Scientist: The target is a CFEM domain-containing protein from Penicillium.

Target sequence: MKLSMLLPLTALLSFAAADFPDEDLSQCLIKCLSMGAGVAGCSSYVDTACTCHTEAFKDTVGTCLKKSCIQEDIDTAAQLHKRVCGADQ

Starting minibinder: SPAHLKMYMSDYEEFKEKLSEDDFKEFKRKLEETLNKIVSEGASEKEAEQMLDKLFFKYVIKVKANN

The two are predicted to dock like this:
């Protein structure tokens, strides 16, 4: 807090390492997650026990994002996967 | 669908157990708000599941962040 006037590196690192955004996911990302869950046979993209371990989900979501969504959505999906499924995925 | 209902009930109990008291209270408030919107707007089953999936997933993320 002492160095707020200089946009301190600590504040920027806090944003970079911050909690996952509280904001709603984009509609494009949601559509891709839903399609992936359907292809993978998962109940929903919320069913992380299924989505984290099913290769078809990851492949379908990745393909959908690349074809239909913007880079921000692709980046968000990677952060989601890491947060929800763990660091090595 | 029955699979969605089972998932939501399981997640609700996990949130109750693992979320902070403040986060669980806010989740319950948002769940009530979401259910009221579903009824008032006459949402289809798919629309209702989309609304509930968005809400539940936000708290799935919070639970995973704390573990």
């Amino acid at each position: 807090m002492k160095l707020s006037m200089l946009l301190p590196l600590t504040a920027l690192l806090s944003f970079a390492a911050a909690d996952f955004p509280d904001e709603d996911l984009s509609q494009c990302l949601i559509k891709c997650l839903s399609m992936g869950a359907g292809v993978a046979g998962c109940s929903s993209y919320v069913d992380t026990a299924c989505t984290c371990h099913t290769e078809a989900f990851k492949d379908t979501v990745g393909t959908c994002l690349k074809k239909s969504c913007i880079q921000e959505d692709i980046d968000t999906a990677a952060q989601l996967h890491k947060r929800v499924c763990g660091a090595d995925q | 669908s029955p699979a969605h209902l089972k998932m939501y009930m399981s997640d609700y109990e996990e949130f109750k157990e693992k979320l902070s008291e403040d986060d669980f209270k806010e989740f319950k408030r948002k769940l009530e708000e979401t259910l009221n919107k579903i009824v008032s707007e006459g949402a289809s089953e798919k629309e209702a599941e989309q609304m509930l999936d968005k809400l539940f997933f936000k708290y799935v993320i919070k639970v995973k962040a704390n573990n």

All structures and binding effects discussed here are predicted rather than measured.

What happens with the binder edits H4L/F57T?

Colleague: The calculation strongly disfavors this mutant and finds no reliable pose. In the starting binder, H4 on helix 1 hydrogen-bonds to the backbone of target S43, while F57 on helix 3 rests against target L25, Y45, V46, L80 and V84. Leucine's side chain cannot make that bond, and threonine is probably too small and polar for that hydrophobic patch. The start remains the baseline.

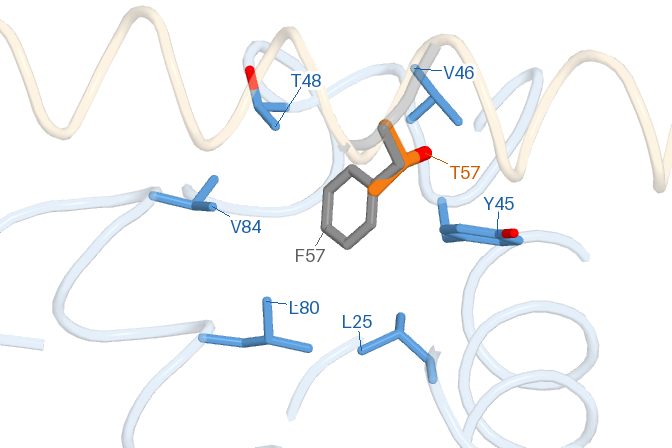
F57T overlaid on the starting pose, with the old side chain gray, the new one orange and target residues, including L25, Y45 and V46, blue. The close-ups each come from a single predicted structure, whose polar contacts are dashed; the discussion ignores those that don't recur across predictions.

Scientist: What about D53E/K54E?

Colleague: It is heavily disfavored, with no dependable placement. On helix 3, binder D53 hydrogen-bonds to target S44 and sits against Y45 and V46, while binder K54 touches target I30. The longer acid at 53 may spoil a close fit, or the charge reversal at 54 may suit this acidic target poorly.

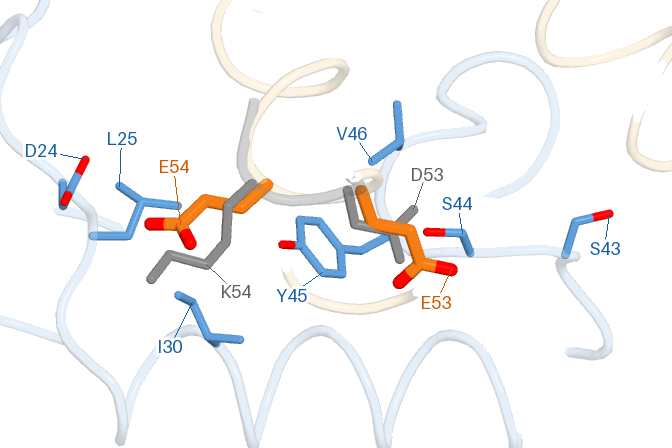
D53E/K54E overlaid on the baseline pose, near target I30, S44, Y45 and V46.

Scientist: And D53P/K58P?

Colleague: This is also disfavored by a wide margin, and the pose is uncertain. Besides replacing D53, it removes binder K58, which forms a salt bridge with target D24 and a hydrogen bond to the backbone of target D22. Prolines are also likely to distort helix 3.

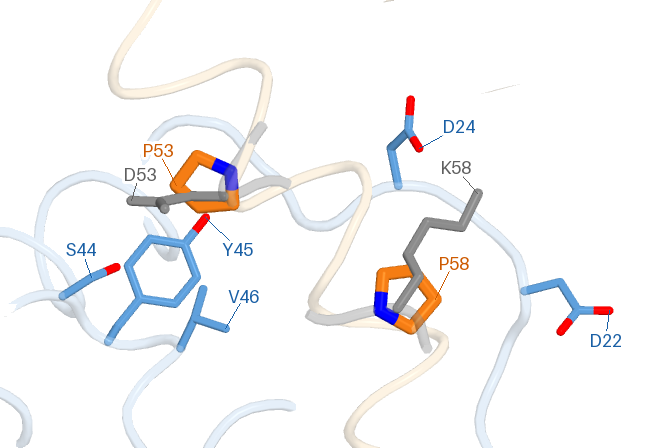
D53P/K58P on the baseline pose, beside target D22, D24 and S44.

Scientist: How does D53E/I61Y fare?

Colleague: The calculation sharply disfavors it and cannot place it reliably. Binder I61, on helix 3, nestles against target F20 and L80, where tyrosine may be too bulky. Both mutants containing D53E do badly, but neither isolates that edit.

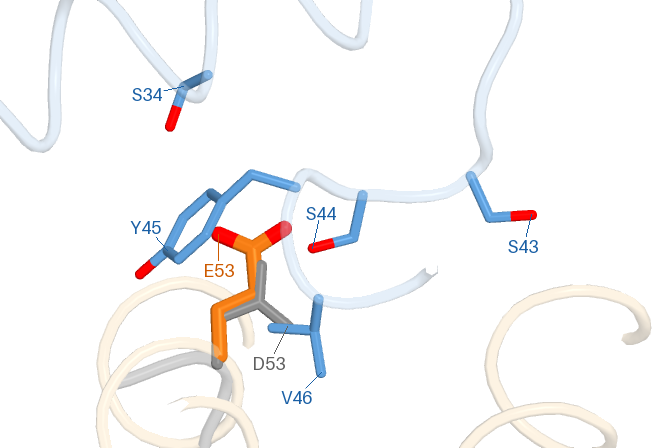
D53E on the baseline pose, with target S44, Y45 and V46.

Scientist: What does A3N/K58R do?

Colleague: It is favored and becomes the baseline. Binder N3, on helix 1, only grazes target S43, as alanine does. R58 keeps the salt bridge to target D24 but loses the bond to D22, and binder M7 loses its contact with target S44. Arginine preserves a positive charge beside an acidic loop, yet the contacts don't explain the gain.

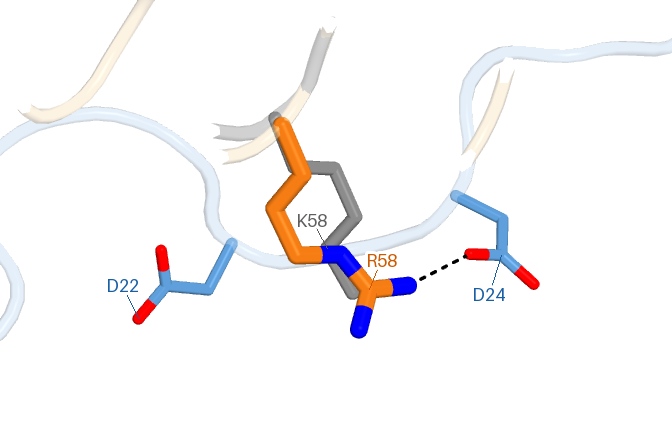
K58R beside target D22 and D24.

Scientist: What comes of H4R/D11T?

Colleague: The calculation favors it, so both edits carry forward. On helix 1, R4 retains the hydrogen bond to the backbone of target S43, and T11, like the aspartate it replaces, just brushes target V46. The pose shifts, bringing binder M7 against target S43 and S44, and binder F56 against target V46. The added packing or the more positive charge may help, though neither edit can be credited alone.

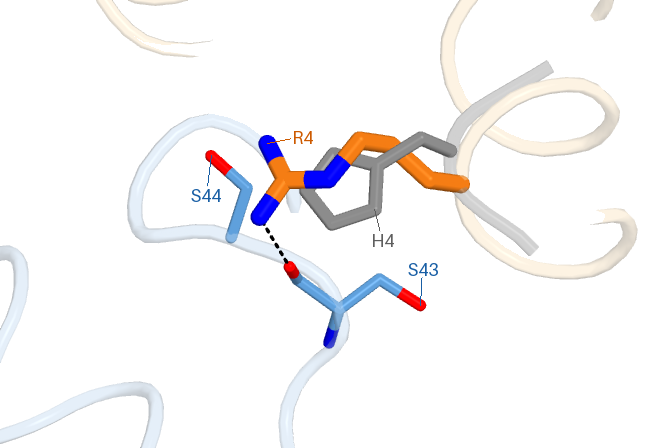
H4R with target S43 and S44.

Scientist: And E45K/K54I?

Colleague: This mutant is favored and takes over as the baseline. Both edits lie on helix 3, where position 45 has no lasting target contact before or after. I54 lies against target I30, as the lysine does, and a fully hydrophobic side chain plausibly suits that partner better. The pose also shifts, and binder F57 loses contact with target L80, so the source of the gain is uncertain.

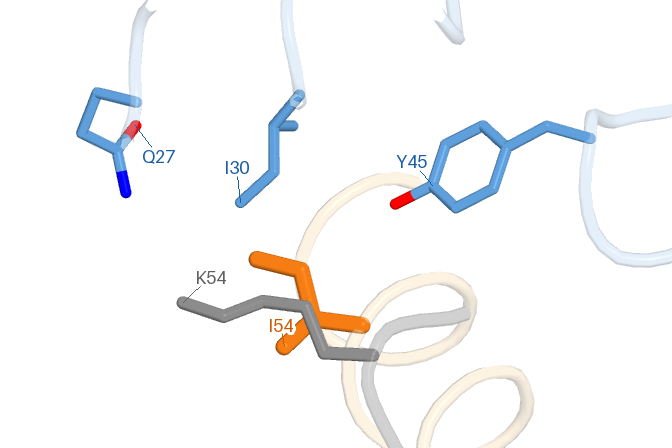
K54I near target Q27, I30 and Y45.

Scientist: What about K25A/K30Q?

Colleague: It is neither favored nor disfavored to any clear degree, and the baseline stays. These helix 2 lysines have no persistent contact with the target. A25 has none either, and Q30 only skims target F20, which fits the lack of effect.

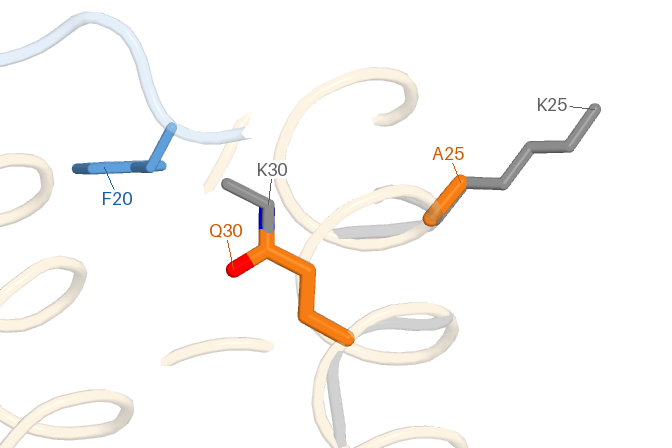
K25A/K30Q and target F20, with the old binder overlaid on the new pose.

Scientist: How does R4K/K64E compare?

Colleague: It is strongly disfavored, leaving no trustworthy pose. In the baseline, binder R4 bonds to the backbone of target S43, and K64 on helix 3 leans on target V84. Lysine keeps arginine's charge but may miss its bonding geometry, while glutamate offers less hydrocarbon to lay against valine. Either could be responsible.

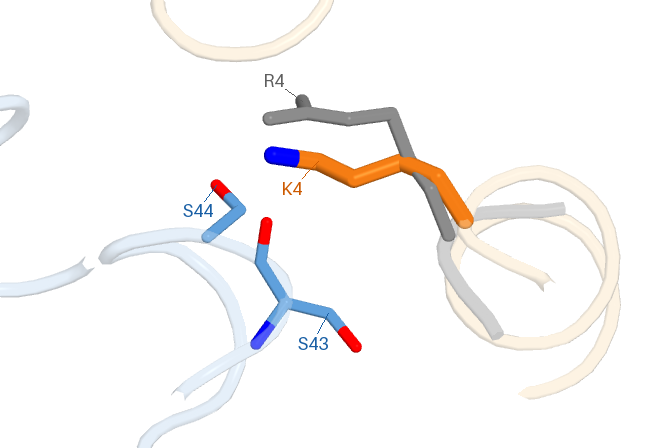
R4K on the baseline pose, next to target S43 and S44.

Scientist: What is the result for V60T/I61Q?

Colleague: The calculation disfavors it heavily, and its placement is unresolved. Binder V60 only grazes target V46 and T48, whereas I61 sits against target F20 and L80. Both edits make helix 3 more polar. Losing the hydrophobic fit at 61 seems the likelier cause, though that is an inference.

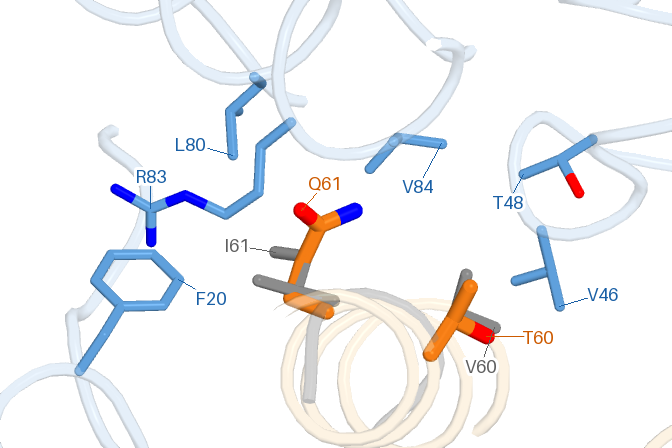
V60T/I61Q on the baseline pose, among target F20, V46, T48 and L80.

Scientist: And M7Y/A65F?

Colleague: This pair is greatly disfavored, without a reliable pose. Binder M7 lies along target S43, S44, V46 and D47, and binder A65, near the end of helix 3, meets target R83. Rigid aromatic rings may not fit where a flexible methionine and a small alanine do.

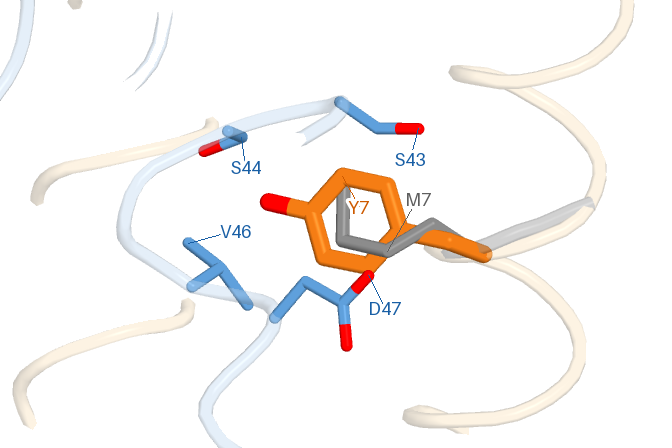
M7Y on the baseline pose, with target S43, S44, V46 and D47.

Scientist: What happens with D53I/K62W?

Colleague: It is disfavored by a large margin, and no clear pose emerges. Isoleucine cannot reproduce the side-chain hydrogen bonding of binder D53, whose partner is target S44. Binder K62, also on helix 3, has no stable target contact, so suspicion falls mainly on 53, though the tryptophan could contribute.

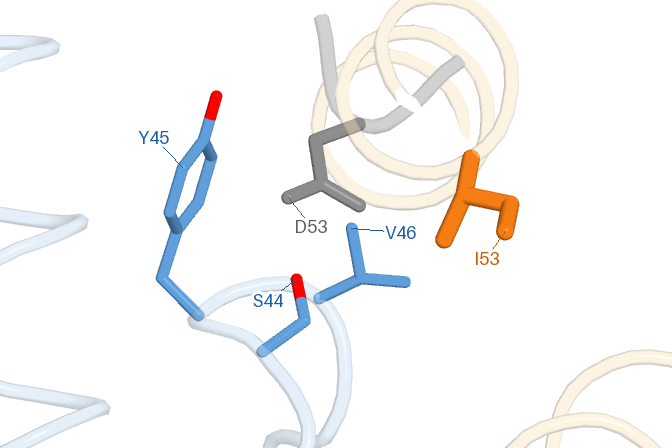
D53I on the baseline pose, beside target S44, Y45 and V46.

Scientist: How about D53F/F57L?

Colleague: The calculation strongly disfavors this mutant and leaves its position in doubt. A large nonpolar ring replaces the aspartate that bonds to target S44, while binder position 57 loses the ring that covers target L25, Y45 and V46. Leucine is still hydrophobic, but may fill that space less well.

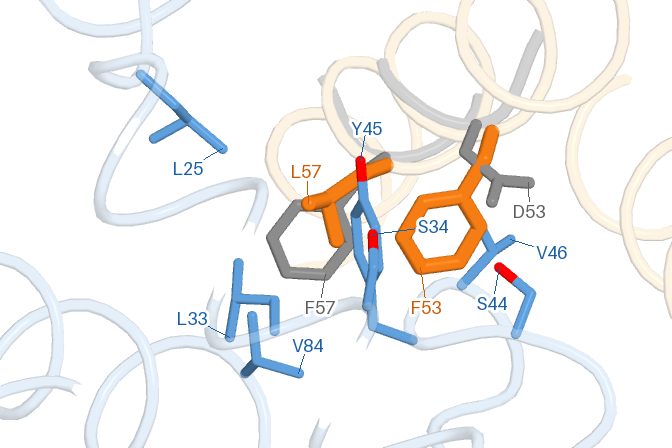
D53F/F57L on the baseline pose, near target L25, S44, Y45 and V46.

Scientist: What does D53L/I54W give?

Colleague: A sharply disfavored mutant with no settled pose. Leucine resembles binder D53 in shape but has no polar group for target S44, and tryptophan may crowd target I30 where binder I54 fits. Every replacement of D53 so far fares badly, although always alongside another edit.

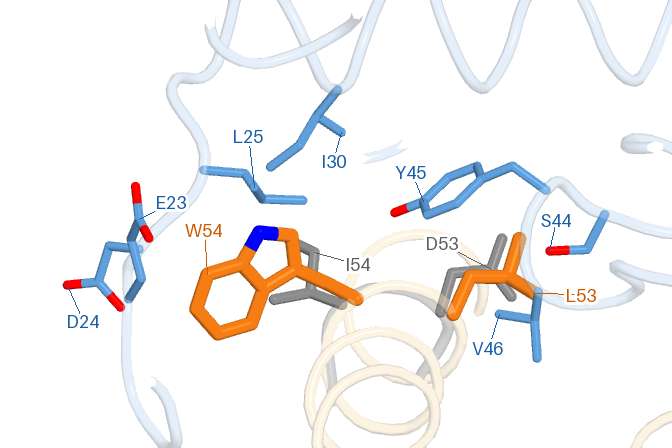
D53L/I54W on the baseline pose, with target I30, S44, Y45 and V46.

Scientist: And R4I/F57V?

Colleague: It is heavily disfavored, and the binder cannot be placed with confidence. Isoleucine lacks arginine's hydrogen-bond donors for the backbone of target S43. Valine probably cannot reach across target L25, Y45 and V46 as phenylalanine does.

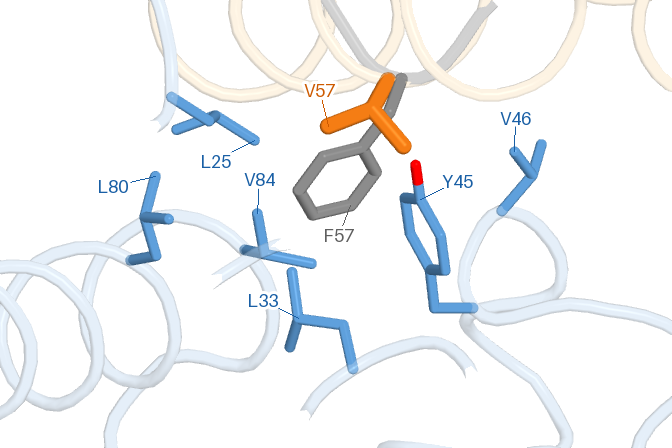
F57V on the baseline pose, facing target L25, Y45 and V46.

Scientist: How does F57L/I61R fare?

Colleague: The calculation greatly disfavors it and gives no dependable pose, so the baseline stands. The binder loses its aromatic ring against target L25, Y45 and V46, and gains a charge where I61 meets target F20 and L80. Both changes could weaken the hydrophobic face of helix 3.

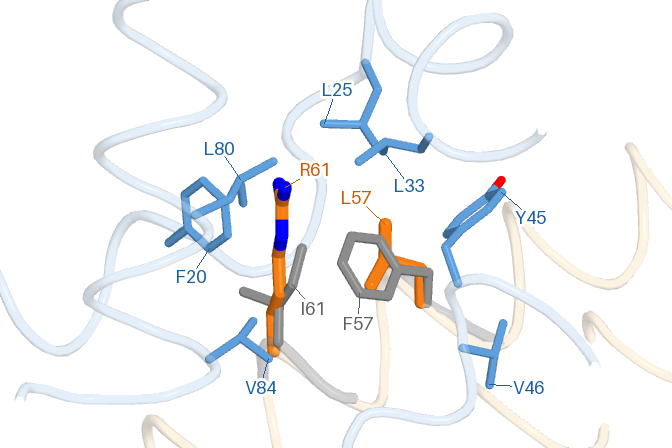
F57L/I61R on the baseline pose, among target F20, L25, Y45, V46 and L80.

Scientist: Which design is best overall?

Colleague: The one carrying A3N/H4R/D11T/E45K/K54I/K58R. The calculation strongly favors it over the start and predicts its interface with confidence.

Final sequence: SPNRLKMYMSTYEEFKEKLSEDDFKEFKRKLEETLNKIVSEGASKKEAEQMLDILFFRYVIKVKANN

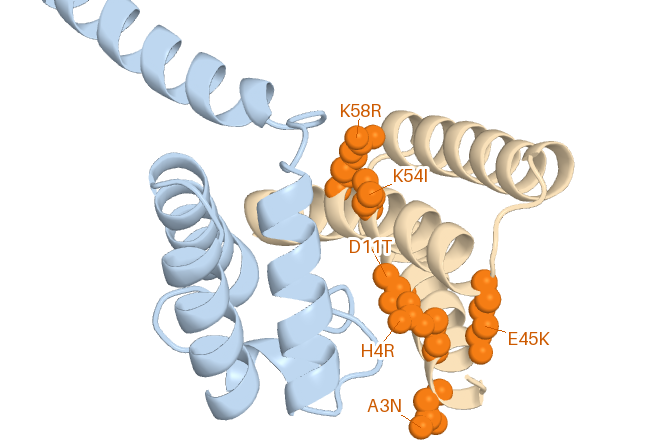
The whole final complex, with the target pale blue, the binder pale orange and side chains that differ from the start as orange spheres.

Scientist: So what does this target want from a binder?

Colleague: The predictions favor a hydrophobic face on helix 3, with I54 against target I30, F56 against target V46, aromatic F57 across target L25, Y45 and V46, and aliphatic I61 against target F20 and L80. Beside that face, a short, polar D53 bonds to target S44. Farther along, binder K64 and a small A65 meet target V84 and R83, respectively.

On helix 1, they favor a flexible M7 along the target loop from S43 to D47, and a hydrogen-bond donor at position 4 for the backbone of target S43. Histidine and arginine both make that bond, while the mutant with lysine fares badly. A positive side chain at binder position 58 can pair with target D24, though that bridge is not among the final design's main contacts. The helix 2 edits at 25 and 30 make little difference.

The predictions argue against replacing binder D53, shrinking F57, putting polar or bulky side chains at 61, adding aromatic rings at 7 and 65 together, or placing prolines in helix 3. Since all the edits come in pairs, the advice is firmest where the pattern repeats, at binder positions 53, 57 and 61.